Designing a minibinder against a Synechococcales ferredoxin

The starting design is an 84-residue minibinder that lays two helices against a ferredoxin from Synechococcales. All structures and outcomes here come from computer prediction, and none has been tested experimentally.

Target: MGGELRERGVYVDEVTCIGCKNCAHVAPNTFTIEQEHGRSRAFSQNGDDEAVIQEAIDTCPVDCIHWVPYDELKQLEEKGSINKSAP

Starting binder: SSSSSYAASKARQKLAIRLMLKKAKRLLKKLEKLKNSGGAGAEAKKIKRKIRRFLRLIRINMEEVGEPPPAEYVELKAKVDALA

This is the structural model for those sequences.
Amino acid sequence: MGGELRERGVYVDEVTCIGCKNCAHVAPNTFTIEQEHGRSRAFSQNGDDEAVIQEAIDTCPVDCIHWVPYDELKQLEEKGSINKSAP
Amino acid sequence: SSSSSYAASKARQKLAIRLMLKKAKRLLKKLEKLKNSGGAGAEAKKIKRKIRRFLRLIRINMEEVGEPPPAEYVELKAKVDALA
Repeated sequence: MGGELRERGVYVDEVTCIGCKNCAHVAPNTFTIEQEHGRSRAFSQNGDDEAVIQEAIDTCPVDCIHWVPYDELKQLEEKGSINKSAP
Repeated sequence: SSSSSYAASKARQKLAIRLMLKKAKRLLKKLEKLKNSGGAGAEAKKIKRKIRRFLRLIRINMEEVGEPPPAEYVELKAKVDALA
């Protein structure tokens, strides 16, 4: 079973993200820049190797990318959304 | 008006450049202290590699916003190259 890829997923705190595109440049099969506000979003949890994703995390200028348990992904992504959650 | 969205995007990239420069400069200070105290090896290589990754991303962002490298970038790159 190839399900041991990761016990955790990666999430982007879109409120903190500044839209510099670095993560999408480093891990293009994991992160994309969403069109409404120009912020990073993880669109795939198995598109890049963990080491490549870790590089994106390590080089984020505002440290807005985090490993999280899969159980928490949906909740955290909703809290980190830029749409209506920022004043 | 219509140019404000371009200005906002460029302002975000300029902020990213400043933040990455700050992080890379802190790493360079750590690398310099490590080398001055006789420390070396795997830790120094990891720090240097991280600084070079920041330098590459800073350059990409500079090219995208269409601005020349700031003096801090030039100084940082020169110091890292000298420590090679």

The binder's first helix covers target loops: R12 and L15 meet target I18, while A16, L19, M20 and K23 surround target P61. K23 also hydrogen-bonds to the backbone of target C60 and pairs with target D63. On the second helix, R53 pairs with target E55, F54 and L57 rest on target T59, I60 meets target H25, and N61 hydrogen-bonds to target N22.

Each design makes replacements in the parent, the best binder so far, and is compared with it. Residues belong to the binder unless marked as the target's.

Design 1. Q: True or false: L15Y, K23T and E64A would boost predicted affinity. A: False; it goes down, and the parent stays. No reliable pose emerges, so the new contacts are unknown. Threonine is short and uncharged, and probably cannot replace K23's salt bridge to target D63.

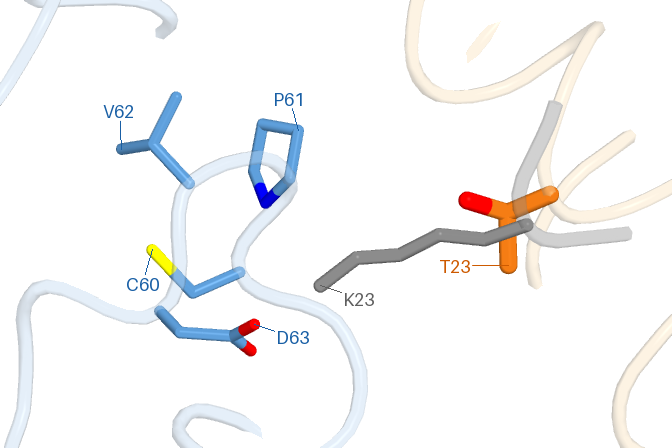
K23T near target C60, P61 and D63, with the old side chain gray, the new one orange and target residues blue. Only one of the repeated predictions is pictured each time, with dashes for its possible hydrogen bonds; the text goes by what most predictions agree on, which may be fewer bonds.

Design 2. Q: Would dropping K23E, N61R and E64A mean missing a better binder? A: No; predicted binding declines sharply, again without a dependable pose. Glutamate would bring negative charge toward target D63, and arginine may crowd target N22, where N61 hydrogen-bonds.

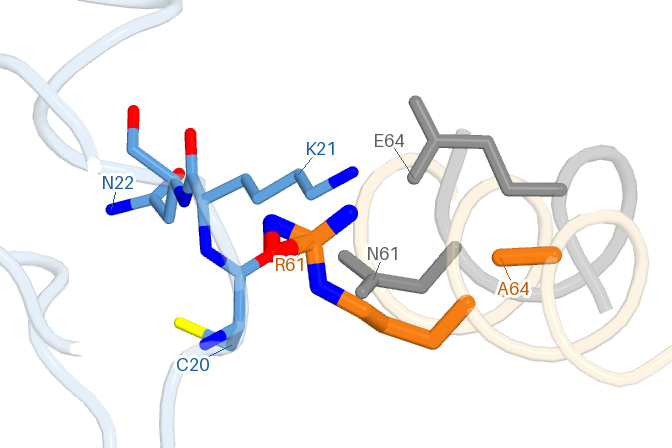
N61R and E64A near target C20, K21 and N22.

Design 3. Q: Is my colleague right that K50R, R53L and N61S weaken predicted binding? A: No, it strengthens, and this becomes the parent. R50 makes a new salt bridge to target D58. L53 trades a salt bridge for packing against target V26, E55 and T59, while R49 takes over the pairing with target E55. S61 loses the hydrogen bond to target N22, but Q13 gains one to the backbone of target C20. Leucine plausibly suits the partly nonpolar patch, though no replacement is tested alone.

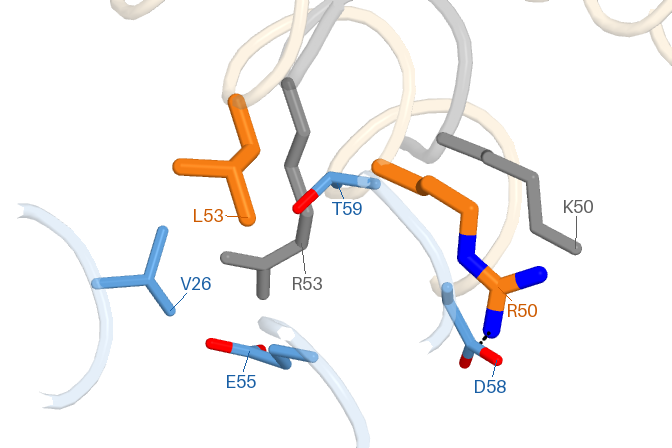
R53L and K50R near target V26, E55, D58 and T59.

Design 4. Q: True or false: S3H, S4N and S9Q would raise predicted affinity. A: True, and all three carry forward. None of these serines holds the target steadily. Now H3 rests against target H37 and N4 hydrogen-bonds to the backbone of target Q35, while Q9 stays free. The wider footprint may outweigh the loss of R49's salt bridge.

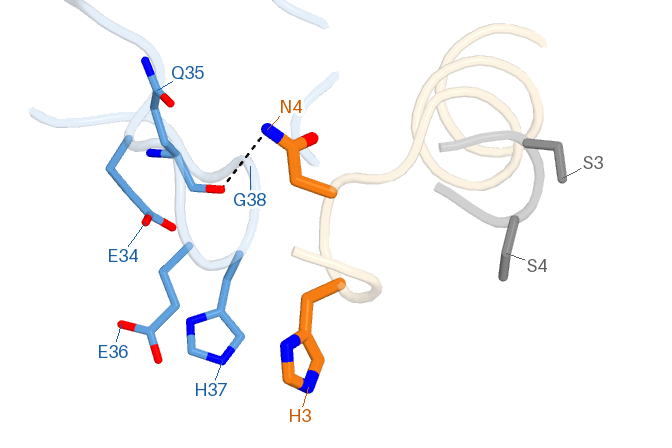
S4N and S3H near target Q35 and H37, with the old binder laid onto the new pose.

Design 5. Q: If I skip A16G, L19A and F54W, do I miss an improvement? A: No; predicted binding falls steeply, and no trustworthy pose remains. Glycine may loosen the helix, alanine offers target P61 less surface than leucine, and tryptophan may be too bulky against target T59.

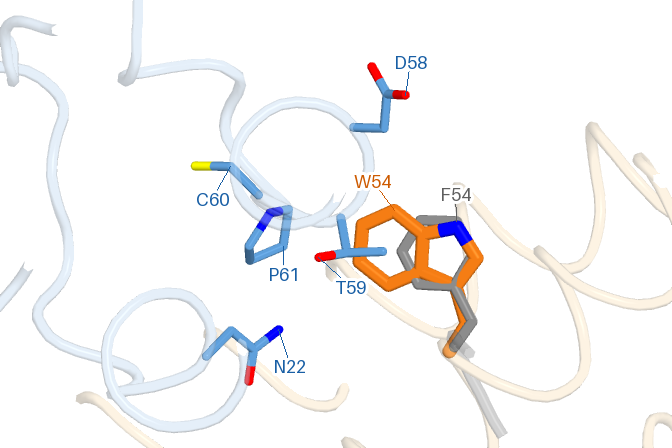
F54W near target D58, T59 and P61.

Design 6. Q: Do M20F, K23R and F54M make a poorer binder, as my colleague expects? A: Yes, a much poorer one in the prediction. Yet all three positions keep their partners, and R23 adds a hydrogen bond to the backbone of target D58. The contacts do not explain the loss.

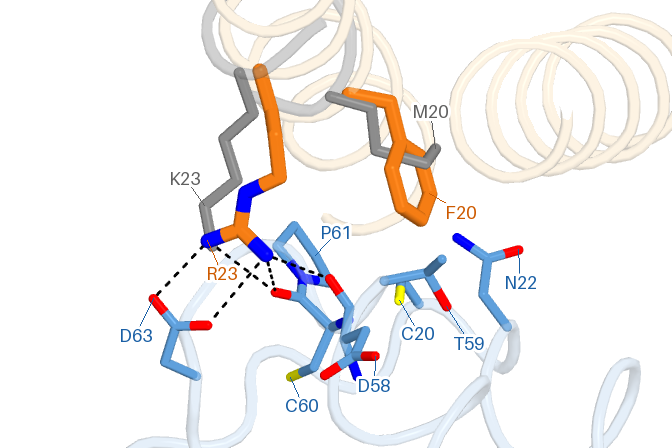
K23R and M20F near target N22, D58, C60, P61 and D63.

Design 7. Q: True or false: N4D, L15N and R50K would improve predicted affinity. A: False; it drops. D4 loses the hydrogen bond to target Q35, and polar N15 leaves nonpolar target I18. K50 still pairs with target D58, so the other two replacements are likelier causes.

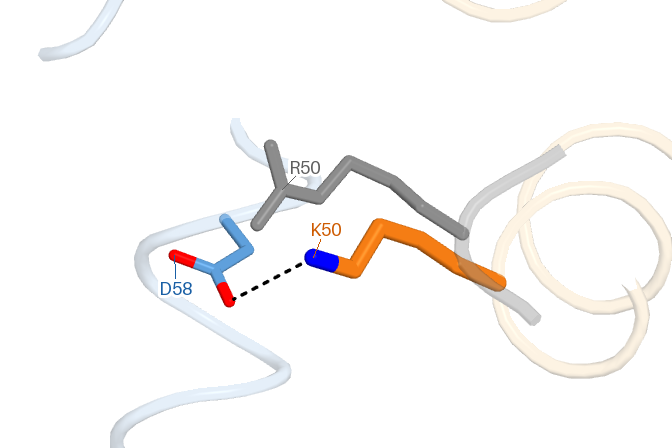
R50K beside target D58.

Design 8. Q: Is a better binder lost if I leave out N4D, Q13E and A16L? A: No; predicted binding is far weaker, with the pose uncertain. Two added negative charges may be unwelcome on this acidic target, and leucine may not fit where the small A16 meets target C20.

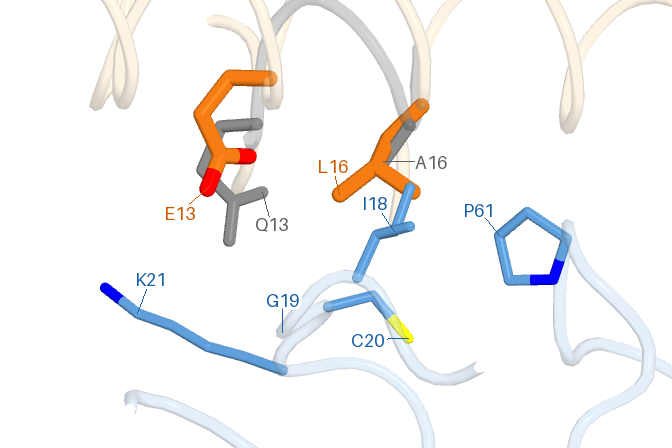
A16L and Q13E near target I18, C20 and P61.

Design 9. Q: My colleague suspects Q9N, L19I and L57I lower predicted affinity. Do they? A: Yes, greatly. N9 stays free, and both isoleucines keep the leucines' partners. R50 swaps its salt bridge to target D58 for a backbone hydrogen bond. The contacts explain little, though isoleucine's branching near the backbone may fit these helices less well.

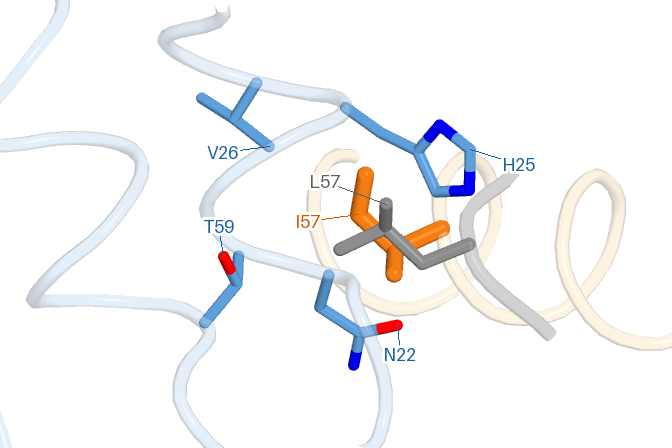
L57I near target N22, V26 and T59.

Design 10. Q: True or false: N4L, A44I and I47V would increase predicted affinity. A: True, and this is the new parent. L4 gives up the hydrogen bond to target Q35 and leans on target H37, while R12 gains a hydrogen bond to the backbone of target G38. This loop may be held better as a result. Positions 44 and 47 make no lasting target contact, but could contribute indirectly.

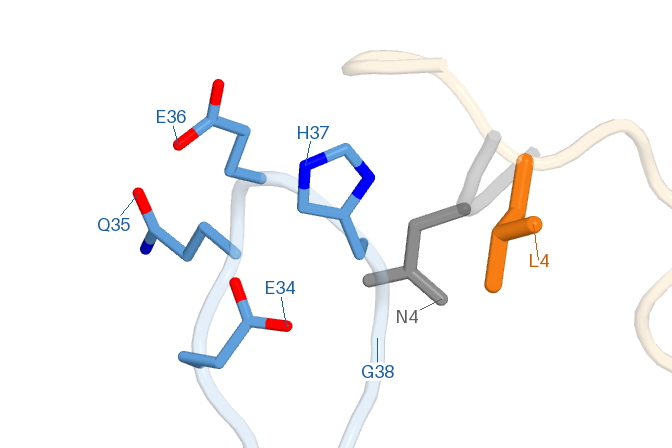
N4L near target Q35, H37 and G38.

Design 11. Q: Would setting aside S2K, Q13L and L15V cost me a stronger binder? A: No; predicted binding declines. L13 still touches target C20, but its side chain cannot hydrogen-bond to the backbone there. The shorter V15 only grazes target I18, and K2, like the serine, hardly reaches the target. K23 also loses its hydrogen bond to target C60.

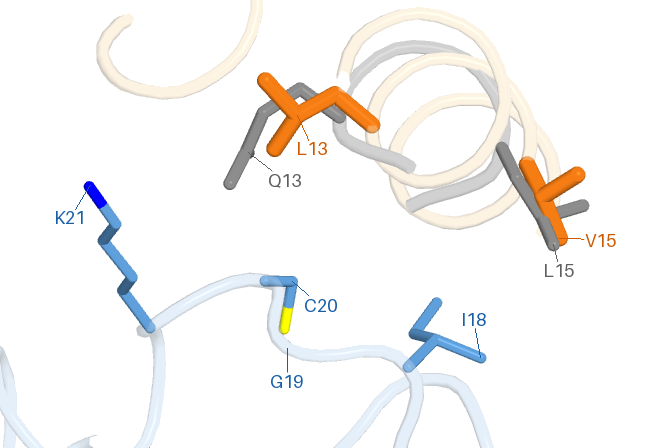
Q13L and L15V near target I18 and C20.

Design 12. Q: Is it true that Q13L, L57F and I60L reduce predicted binding? A: Yes, by a wide margin. L13 again lacks the hydrogen bond, F57 shifts from target V26 and T59 toward target C20, and L60 loses target H25. Both helices appear less well seated.

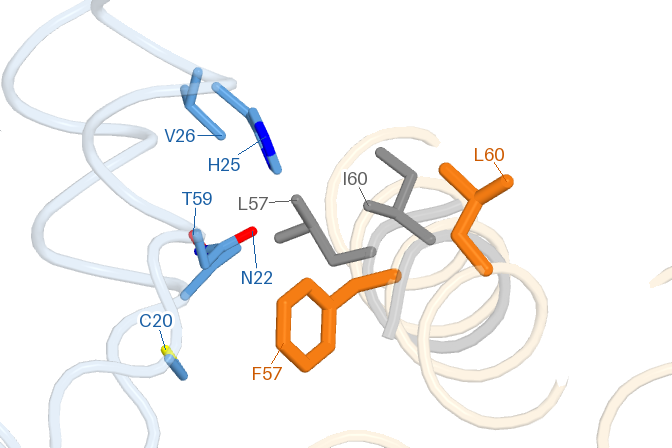
L57F and I60L near target C20, N22, H25, V26 and T59.

Design 13. Q: True or false: R12Q, L57F and S61L would lift predicted affinity. A: False; it falls. R12 hydrogen-bonds to the backbone of target I18, H37 and G38, whereas the shorter Q12 keeps only the first. F57 loses target N22, which L61 now touches, and R50 loses its salt bridge.

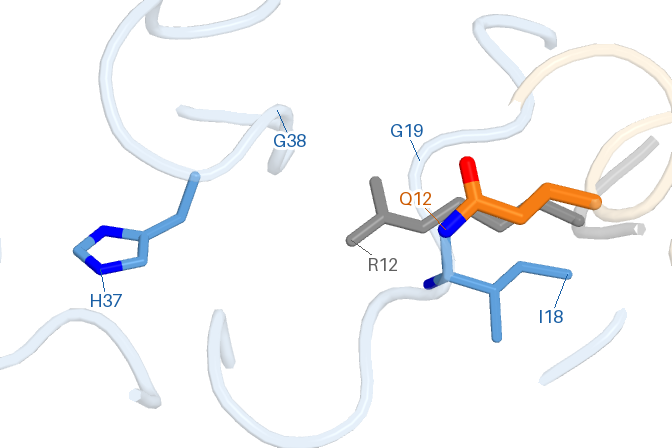
R12Q near target I18, H37 and G38.

Design 14. Q: I'm tempted to drop R12H, L15V and M20L. Would I miss a gain? A: No; predicted binding declines severely. H12 also misses target H37 and G38, suggesting that arginine's reach matters. V15 retains target I18 this time, while L20 keeps target P61 but loses target N22.

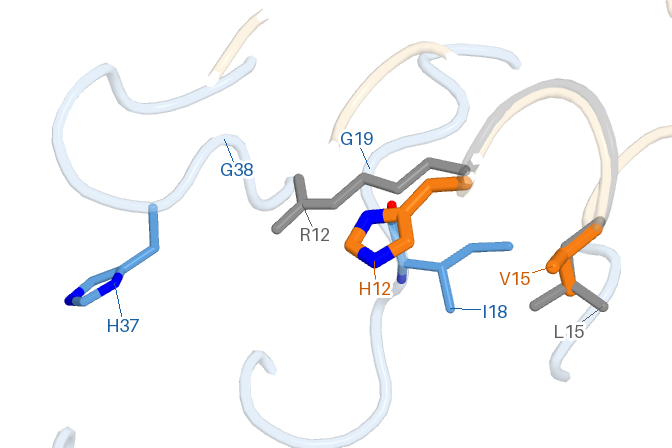
R12H and L15V near target I18, H37 and G38.

Design 15. Q: Is my colleague correct that L28V, L55I and A84Q hurt predicted binding? A: No, it improves, and this becomes the parent. None of these positions steadily touches the target before or after, so contacts give no explanation. A subtle change in the binder's own packing is possible.

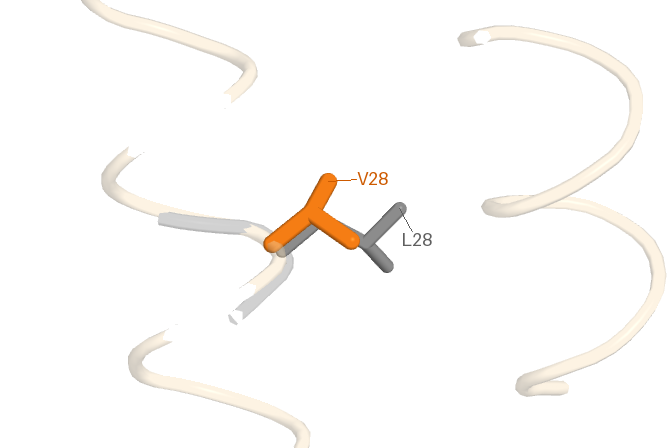
L28V, with no target residue close enough to be drawn.

Design 16. Q: True or false: L4N, L57F and G66P would enhance predicted affinity. A: False; it plunges. N4 regains the hydrogen bond to target Q35, F57 keeps leucine's partners, and P66 stays off the target. However, R12 loses target G38 and M20 loses target N22. The larger ring or the rigid proline may disturb how the helices sit.

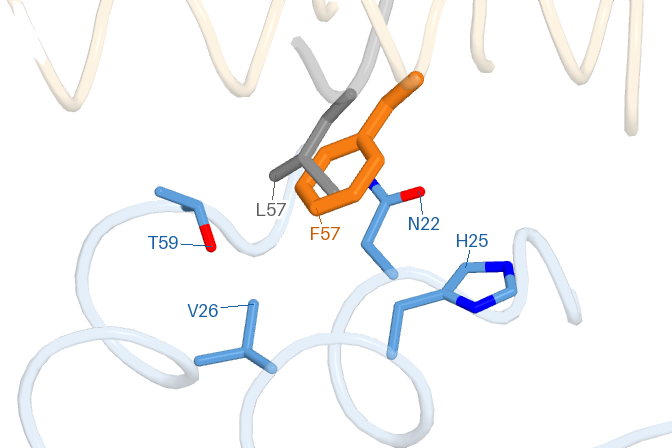
L57F near target N22, V26 and T59.

Design 17. Q: Would omitting S1A, Q13V and I60N mean overlooking a better binder? A: No; predicted binding is much weaker, and the parent stays. A1 loses only a glancing contact, but V13 leaves target C20, N60 leaves target H25, and L15 slips off target I18. The losses on both helices probably add up.

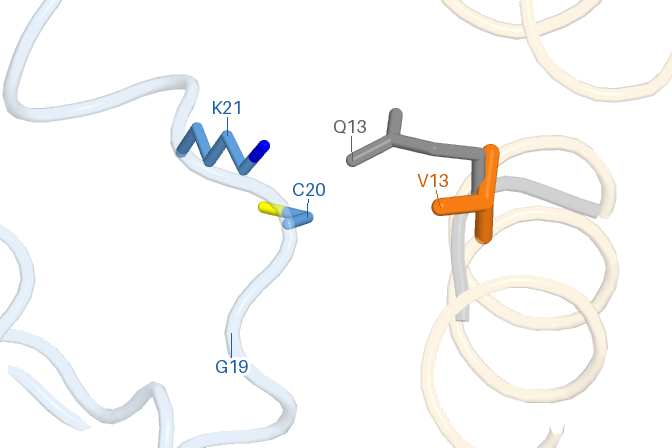
Q13V near target G19, C20 and K21.

The overall best is design 15, which combines the replacements kept from designs 3, 4, 10 and 15. It is predicted to bind far better than the start, with a confidently modelled interface.

Final binder: SSHLSYAAQKARQKLAIRLMLKKAKRLVKKLEKLKNSGGAGAEIKKVKRRIRLFIRLIRISMEEVGEPPPAEYVELKAKVDALQ

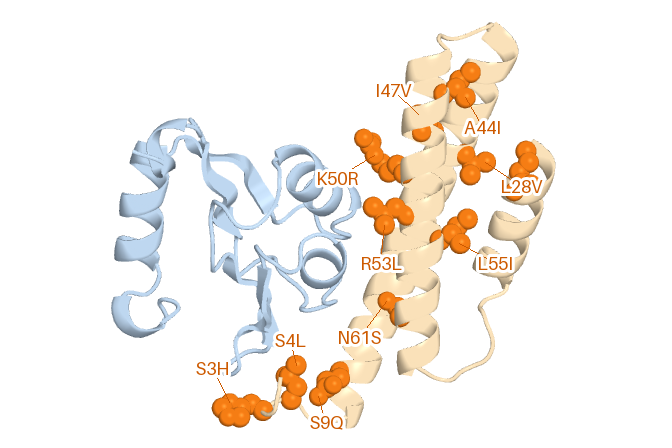
The final complex, with the target pale blue, the binder pale orange and side chains that differ from the start as orange spheres.

What does this target want? Replacements come in groups, so each position's role is inferred. On the first helix, the predictions favor hydrogen-bond donors facing the target's loop backbone: a long arginine at 12 for target I18, H37 and G38, and glutamine at 13 for target C20. They favor a small A16 and nonpolar cover, with L15 on target I18, and L19 and M20 on target P61.

On the second helix, they favor hydrophobic L53, F54, L57 and I60 across target H25, V26 and T59. Complementary charges flank this patch: K23, R49 and R50 pair with target D63, E55 and D58 respectively, and E64 with target K21.

The predictions argue against shortening R12, removing Q13's hydrogen bond, adding negative charge near the target's acidic residues, or putting phenylalanine at 57. Even similar hydrophobic swaps at the interface recur in poorer designs, so keeping the same contact partners does not guarantee the same predicted affinity.